# A nanobody against a VapC family toxin

The target is a VapC family toxin from a type II toxin-antitoxin system of Bacteroidota, and the sequence used may be a single domain of it. The binding site is mostly helical, with adjoining loops and a little strand, and mixes nonpolar and charged side chains.

Target sequence: MSGNKLLVDTNILIYFLKGESTVVEFLKDKEIFISFITELELLVFPTNNISEETLIKSLIANCRIIQYNEEIKKLTIEIRRNTKVKLPDSIVAATSIFLSIPLVSADKGFSRLKLGNTLIMDLG

Starting nanobody sequence: EVQLLESGGGLVQAGDSLRLSCAASGRTEGIYAMGWFRQAPGKEREFVAAIIVFGGGTYYADSVKGRFTISRDNAKNTVYLQMNSLKPEDTAIYYCAASTRLPLGDVREPSAYDYWGQGTQVTVSS

Structure prediction before any mutation:
């Protein structure tokens, strides 16, 4: 089924690159979407060498990046006005709602949002 | 396309050491993991060791833990398998493998790897 689309945050993708088995199995055969916020966070993520930096860029190239638009803006404003979620996370949550696909995160702070569908992974 | 070239195999005595090398060439920027598998005559190919490029995590088959060490030289895109305390049952063709596809599968399974070398023979006599 083509309903295997997920919006994934930065920390989940770092766990994926490190081969964490729960994340690898969960994301298997999924179409991965990321917010432009997540793209930026990945590109500035500290790495130990060129190979790791190259893998981050390769991972981004295999994701569908969702840019800012007016609907995401409206949703972001609504989330910021009704919650304590900081602006970058509000944009990520708004993107999940805009796409009508689950947000996968390890940050339990997203579970307090009553908008959209968030899947929280307990990674230790 | 990725090409993998194994080297370092040979005939040794039980208790000896060998170091296998696997040089990756071609479009290597997408390699997420590299591994070693082996196949003895009449047996299925079995997992030996793997290394995850991001963060450098390593995995070993129970039969080789403590004796074999996998490592990687990022500058050369080369993976090594240091094999110590070799036993006759380690005799096999050793294959290098690389994974470049998302999602990354279980690195202990052959199905996680999309590129394979031609193999190098290791023979351990008693």
């Amino acid at each position: 089924m083509s309903g295997n689309k997920l919006l994934v945050d930065t920390n989940i993708l770092i766990y994926f690159l490190k081969g964490e088995s729960t994340v690898v199995e969960f994301l298997k055969d999924k179409e991965i979407f990321i917010s432009f916020i997540t793209e930026l966070e990945l590109l500035v993520f500290p790495t130990n060498n060129i190979s790791e930096e190259t893998l981050i860029k390769s991972l981004i190239a295999n994701c569908r990046i969702i840019q800012y638009n007016e609907e995401i803006k409206k949703l972001t404003i609504e989330i910021r006005r009704n919650t304590k979620v900081k602006l970058p996370d509000s944009i990520v949550a708004a993107t999940s709602i805009f796409l009508s696909i689950p947000l996968v995160s390890a940050d339990k702070g997203f579970s307090r949002l009553k908008l959209g569908n968030t899947l929280i992974m307990d990674l230790g | 396309e990725v090409q993998l070239l194994e080297s370092g195999g040979g005939l040794v005595q039980a208790g000896d050491s060998l170091r296998l090398s696997c040089a990756a060439s071609g479009r290597t920027e997408g390699i997420y993991a590299m591994g070693w598998f082996r196949q003895a005559p009449g047996k299925e190919r079995e997992f030996v060791a793997a290394i995850i490029v991001f963060g450098g995590g390593t995995y070993y088959a129970d039969s080789v833990k403590g004796r074999f060490t996998i490592s990687r030289d990022n500058a050369k895109n080369t993976v090594y398998l240091q094999m110590n305390s070799l036993k006759p049952e380690d005799t096999a063709i050793y294959y290098c493998a690389a994974s470049t596809r998302l999602p990354l599968g279980d690195v202990r399974e052959p199905s996680a790897y999309d590129y394979w070398g031609q193999g190098t023979q290791v023979t351990v006599s008693s």

Residues are numbered sequentially along each chain, not by an antibody scheme, and every mutation is in the nanobody. All structures and outcomes here are computed, from models of the interface, rather than measured. Each mutant is made from the running best and compared with it, beginning with the starting design.

1. Phe54 to Ala. This CDR2 ring sits among the target's Ile14, Leu17, Lys18, Phe45, Glu52, Leu55 and Ile56. The mutant is predicted to bind worse, and the model cannot place it reliably. A methyl group probably leaves most of this largely nonpolar pocket empty.

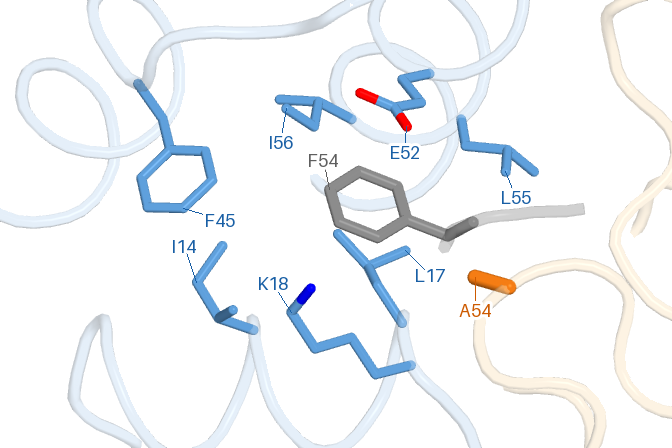
Phe54 to Ala near target Leu17, Phe45 and Ile56, with the old side chain gray, the new one orange and target residues blue. Here and below, any dashes link polar atoms that lie close in one sampled model; the text goes by what most predictions agree on, which may be fewer bonds.

2. Tyr32 to Phe. In CDR1, the tyrosine lies against target Leu55 and hydrogen bonds to Ser58. Predicted binding is about the same. Phenylalanine loses the bond but touches both Leu17 and Leu55 of the target, which may compensate. The starting design remains the running best.

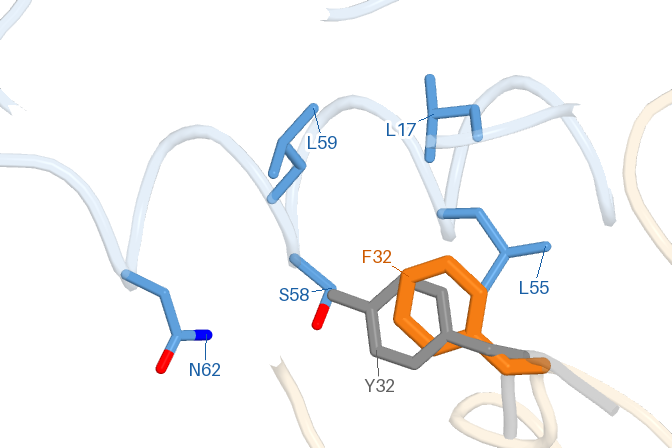
Tyr32 to Phe, with target Leu17, Leu55 and Ser58.

3. Gly57 to Arg and Pro103 to Trp. Gly57, in CDR2, has no lasting contact with the target, while Pro103, in CDR3, rests on its Phe16 and Lys28. The mutant is predicted to bind better and becomes the running best. Arg57 forms a salt bridge with target Glu20, and Trp103 spreads over Phe16, Leu27, Ile32, Leu59 and Asn62. The nanobody's Tyr32 gives up its bond to target Ser58. Either the charge pair or the broader nonpolar contact could account for the gain.

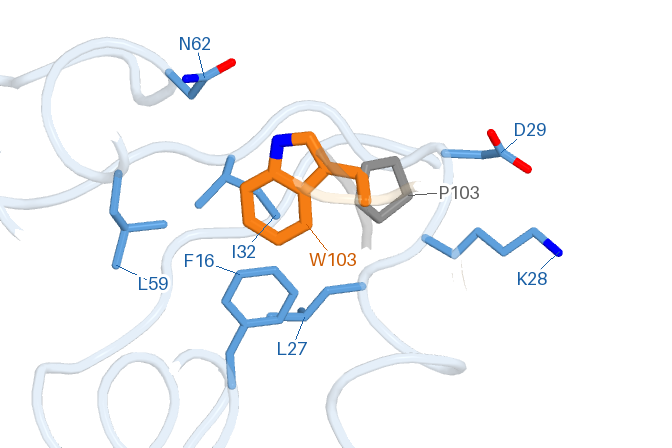
Pro103 to Trp, with target Phe16, Leu27, Ile32 and Leu59.

4. Tyr59 to Ser. This CDR2 tyrosine hydrogen bonds to the backbone of target Gly19. The prediction shows no real change, and the mutation is not kept. Serine makes no persistent contact, so the bond seems to contribute little, although a new contact between the nanobody's Phe54 and target Leu55 may offset its loss.

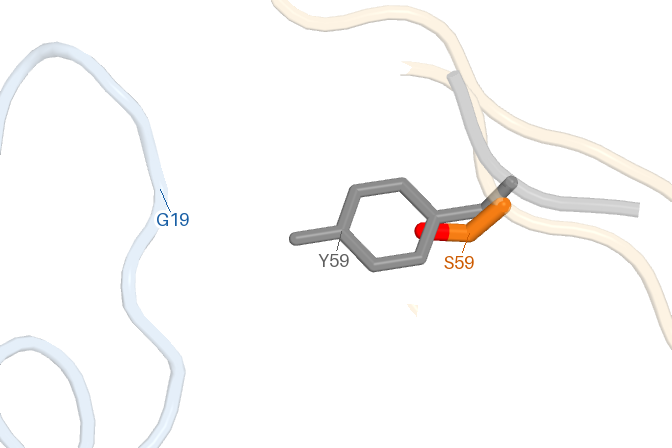
Tyr59 to Ser, with target Gly19.

5. Tyr32 to Asp and Leu102 to Met. Tyr32 now bonds to the backbone of target Phe16 and touches Leu17, and Leu102, in CDR3, lies on target Phe16, Leu59 and Asn62. The pair leaves predicted binding essentially unchanged and is not carried forward. Asp32 touches target Leu55, and Met102 covers Phe16, Ser58 and Leu59. Methionine is a plausible nonpolar substitute for leucine, but one mutation could be masking the other.

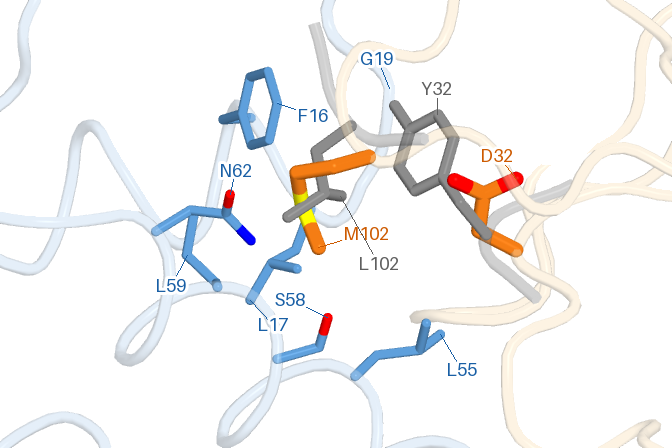
Tyr32 to Asp and Leu102 to Met, with target Phe16, Leu55, Ser58 and Leu59.

6. Gly55 to Asn and Leu102 to Asn. The backbone of Gly55, in CDR2, hydrogen bonds to target Glu52, and Leu102 contacts target Phe16, Leu59 and Asn62. This mutant is predicted to bind far worse, with no dependable binding geometry. A side chain at 55 may disturb the loop, and an amide at 102 may suit its nonpolar neighbours poorly. The two effects cannot be separated.

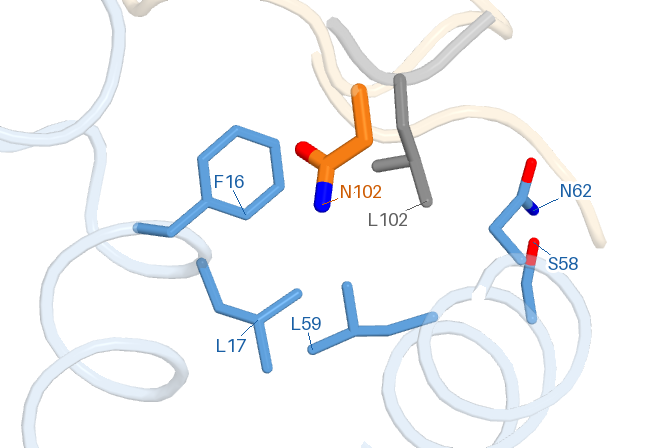
Leu102 to Asn, laid onto the earlier design's pose, with target Phe16, Leu59 and Asn62.

7. Gly55 to Ile. The glycine, with its backbone bond to target Glu52, is here changed alone. Binding is predicted to be much worse, and the mutant's placement is uncertain. Glycine permits close approach and backbone angles that other residues resist, so a branched side chain probably crowds or reshapes the loop beside the nanobody's Phe54.

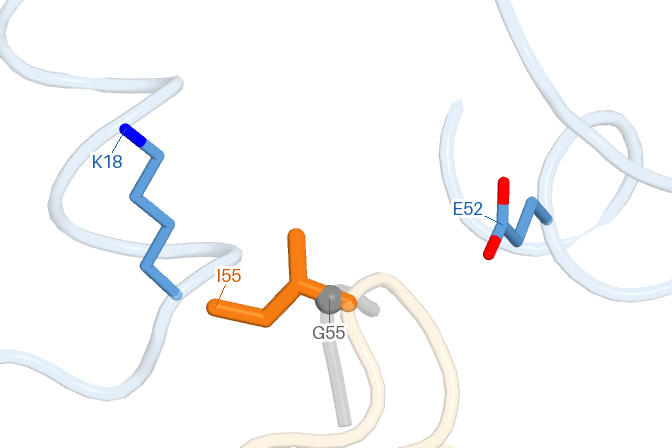
Gly55 to Ile, with target Lys18 and Glu52.

8. Tyr32 to Phe. The mutation of mutant 2 is now made where the tyrosine bonds to the backbone of target Phe16 and touches Leu17. This time it is predicted to bind worse, and no trustworthy pose emerges. The hydroxyl may matter more with its new partner, though mutant 5 lost the same bond without a net penalty, so that explanation is incomplete.

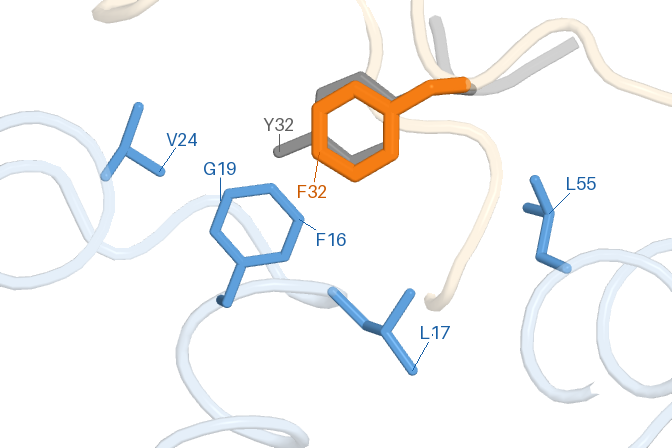
Tyr32 to Phe, with target Phe16 and Leu17.

9. Trp103 to Lys. The indole covers target Phe16, Leu27, Ile32, Leu59 and Asn62. The lysine mutant is predicted to bind far worse and cannot be positioned with confidence. A slender, charged chain is probably a poor replacement for a broad ring on this hydrophobic patch.

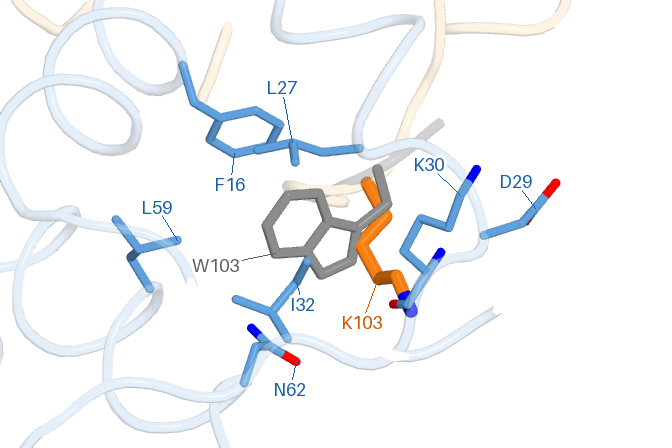
Trp103 to Lys, with target Phe16, Leu27, Ile32 and Leu59.

10. Phe54 to Leu. In the running best, the ring contacts target Leu17, Lys18, Phe45, Thr47, Glu52 and Ile56. Predicted binding is much worse, and the pose is unresolved. Since leucine is also hydrophobic, the pocket appears to need the size or flat shape of phenylalanine.

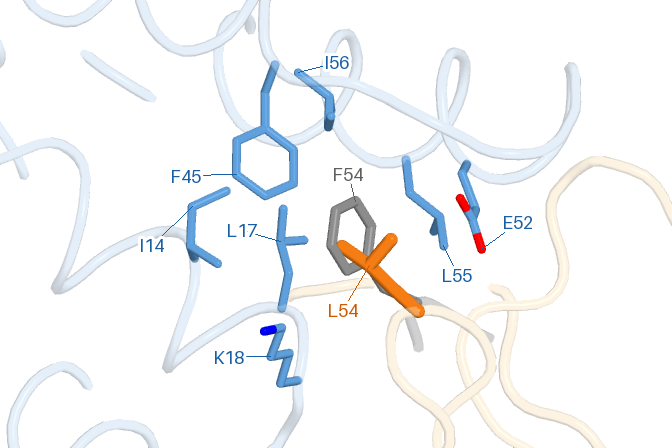
Phe54 to Leu, with target Leu17, Lys18, Phe45 and Ile56.

11. Gly30 to Glu and Phe54 to Tyr. Gly30, in CDR1, only grazes target Leu55, while Phe54 occupies the pocket by target Leu17, Phe45 and Ile56. Together the mutations are predicted to make binding far worse, and they leave no reliable pose. The pocket may not accommodate a hydroxyl, or the glutamate may disturb CDR1. Neither can be blamed alone.

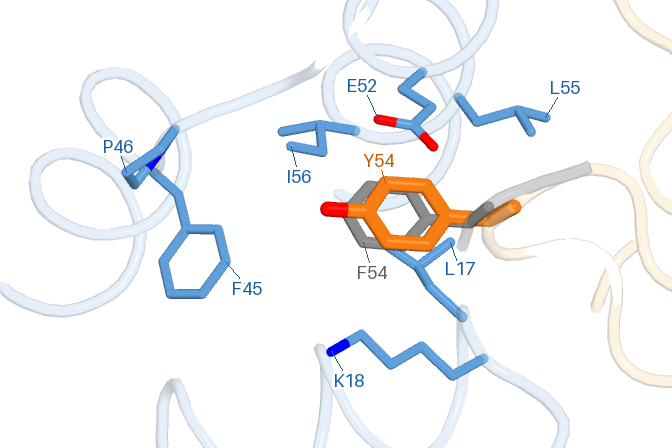
Phe54 to Tyr, with target Leu17, Phe45, Glu52 and Ile56.

12. Gly105 to Arg. This CDR3 glycine just brushes target Val24 and Glu25. The mutant is predicted to bind worse. Although the acidic Glu25 is nearby, the arginine ends up close to target Lys28, and repulsion between the positive charges is a likely cause.

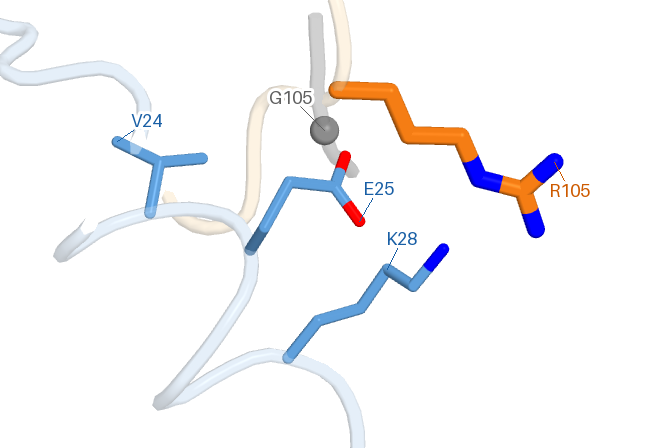
Gly105 to Arg, with target Val24, Glu25 and Lys28.

13. Leu102 to Phe. The leucine rests on target Phe16, Leu59 and Asn62. Far better binding is predicted, and this mutant becomes the running best. Phe102 keeps those contacts and adds target Ser58. The nanobody's Tyr32 now lies against target Phe16, while Trp103 reaches target Leu13 and forms a backbone-to-backbone hydrogen bond with Asp29. The larger ring seems both to fill the surface and to seat its neighbours more closely.

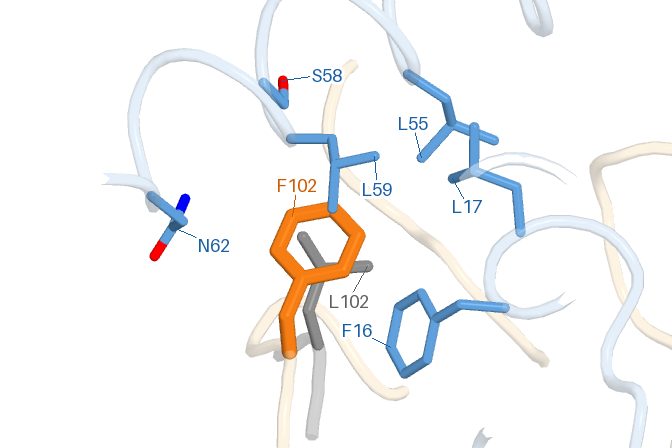
Leu102 to Phe, with target Phe16, Ser58, Leu59 and Asn62.

14. Ile52 to Pro. This CDR2 isoleucine lies over target Lys18 and Gly19. The mutant is predicted to bind much worse. Proline retains only Lys18. The nanobody's Tyr59 gains contacts nearby, but its Tyr32 loses packing with target Phe16 and its Phe102 with target Asn62. A small, rigid residue probably covers less surface and shifts the wider fit.

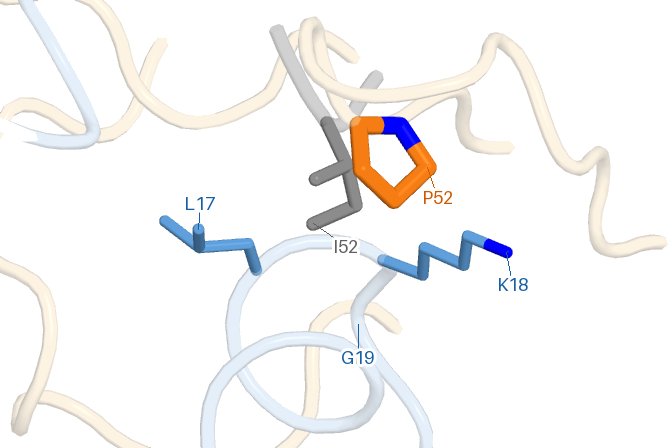
Ile52 to Pro, with target Lys18 and Gly19.

15. Trp103 to Pro. The tryptophan now contacts target Leu13, Phe16, Leu27, Ile32, Leu59 and Cys63, and bonds to the backbones of Asp29 and Asn62. With the original residue restored, predicted binding is far worse. Proline touches only target Phe16 and Lys28 and has no NH to donate, and the nanobody's Tyr32 loses its bond to Phe16. This single mutation shows the value of tryptophan in the model, probably through both packing and hydrogen bonding.

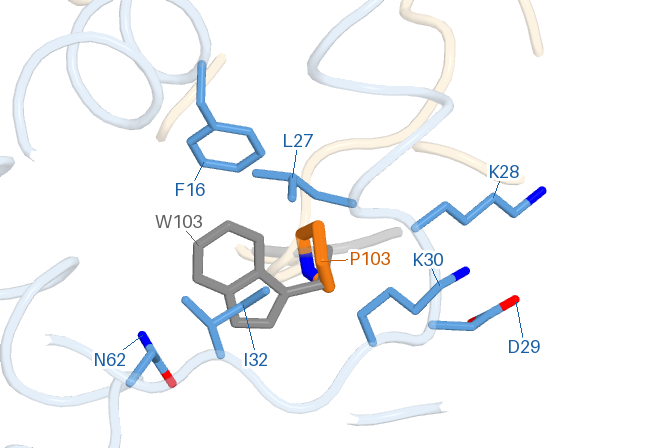
Trp103 to Pro, with target Phe16, Leu27, Lys28 and Ile32.

16. Ile52 to Tyr. The isoleucine's partners are again target Lys18 and Gly19. This mutant is predicted to bind far better and takes over as the running best. Tyrosine touches the same two residues, perhaps covering them more fully with its flat ring. The nanobody's Arg57 trades its salt bridge with target Glu20 for a bond to the Lys18 backbone, and its Tyr59 gains a bond to the backbone of target Ser21.

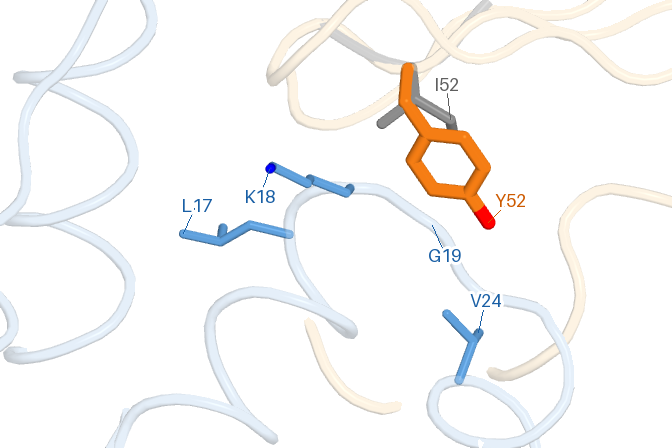
Ile52 to Tyr, with target Leu17, Lys18 and Gly19.

17. Tyr32 to Ile and Trp103 to Lys. Tyr32 contacts target Phe16 and Leu17 and bonds to the Phe16 backbone, while Trp103 fills the patch around target Leu27, Ile32 and Leu59. The mutant is predicted to bind much worse, and its pose is in doubt. Mutant 9 suggests that the lysine could be enough to cause this, so little is learned about isoleucine at 32.

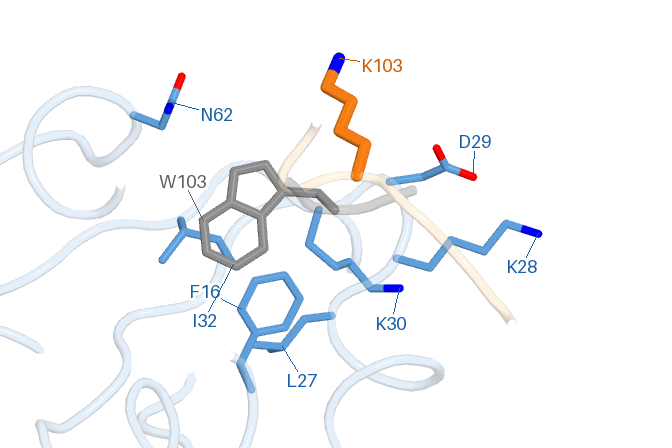
Trp103 to Lys, with target Phe16, Leu27 and Ile32.

18. Tyr52 to Asn. The ring lies across target Lys18 and Gly19. Predicted binding is far worse. Asparagine replaces that packing with a hydrogen bond to the Lys18 backbone. The nanobody's Arg57 regains its salt bridge with target Glu20, but its Tyr59 and Trp103 each lose a bond to the target's backbone. Polar contacts apparently cannot make up for the surface the ring covered.

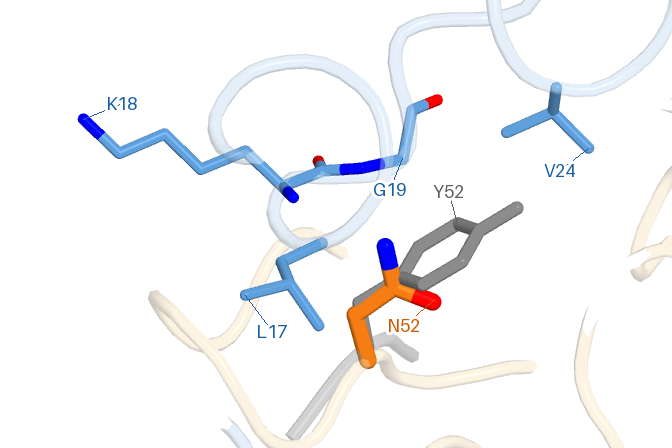
Tyr52 to Asn, with target Lys18 and Gly19.

The best design overall is mutant 16, which carries Ile52 to Tyr, Gly57 to Arg, Leu102 to Phe and Pro103 to Trp. It is predicted to bind far better than the starting design, and its interface is modelled with confidence.

Final nanobody sequence: EVQLLESGGGLVQAGDSLRLSCAASGRTEGIYAMGWFRQAPGKEREFVAAIYVFGGRTYYADSVKGRFTISRDNAKNTVYLQMNSLKPEDTAIYYCAASTRFWLGDVREPSAYDYWGQGTQVTVSS

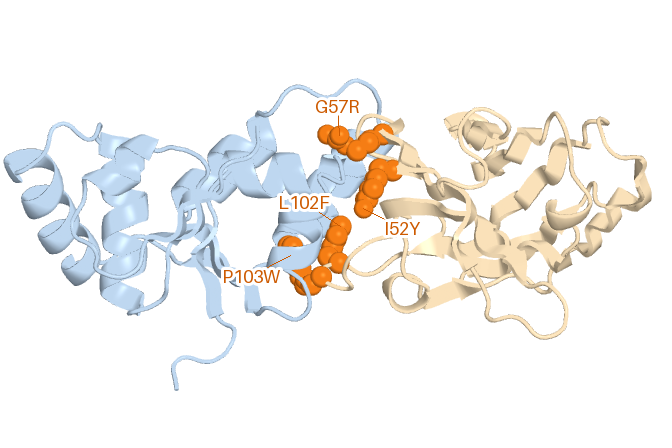
The final complex, with the target pale blue, the nanobody pale orange and the side chains that differ from the start as orange spheres.

The predictions favor aromatic side chains at four nanobody positions. In CDR2, Phe54 fills the pocket by target Leu17, Phe45 and Ile56, and Tyr52 covers target Lys18 and Gly19. In CDR3, Phe102 and Trp103 share the hydrophobic surface around target Phe16 and Leu59, with the tryptophan also bonding to the target's backbone. Glycine is favored at nanobody position 55, and tyrosine is the safest choice at 32, though its value depends on context. Tyr59 seemed dispensable where tested, and the contribution of Arg57 was never isolated. The predictions argue against smaller side chains at 54, proline or asparagine at 52, lysine or proline at 103, a bulky residue at 55, and a positive charge at 105, near the target's Lys28.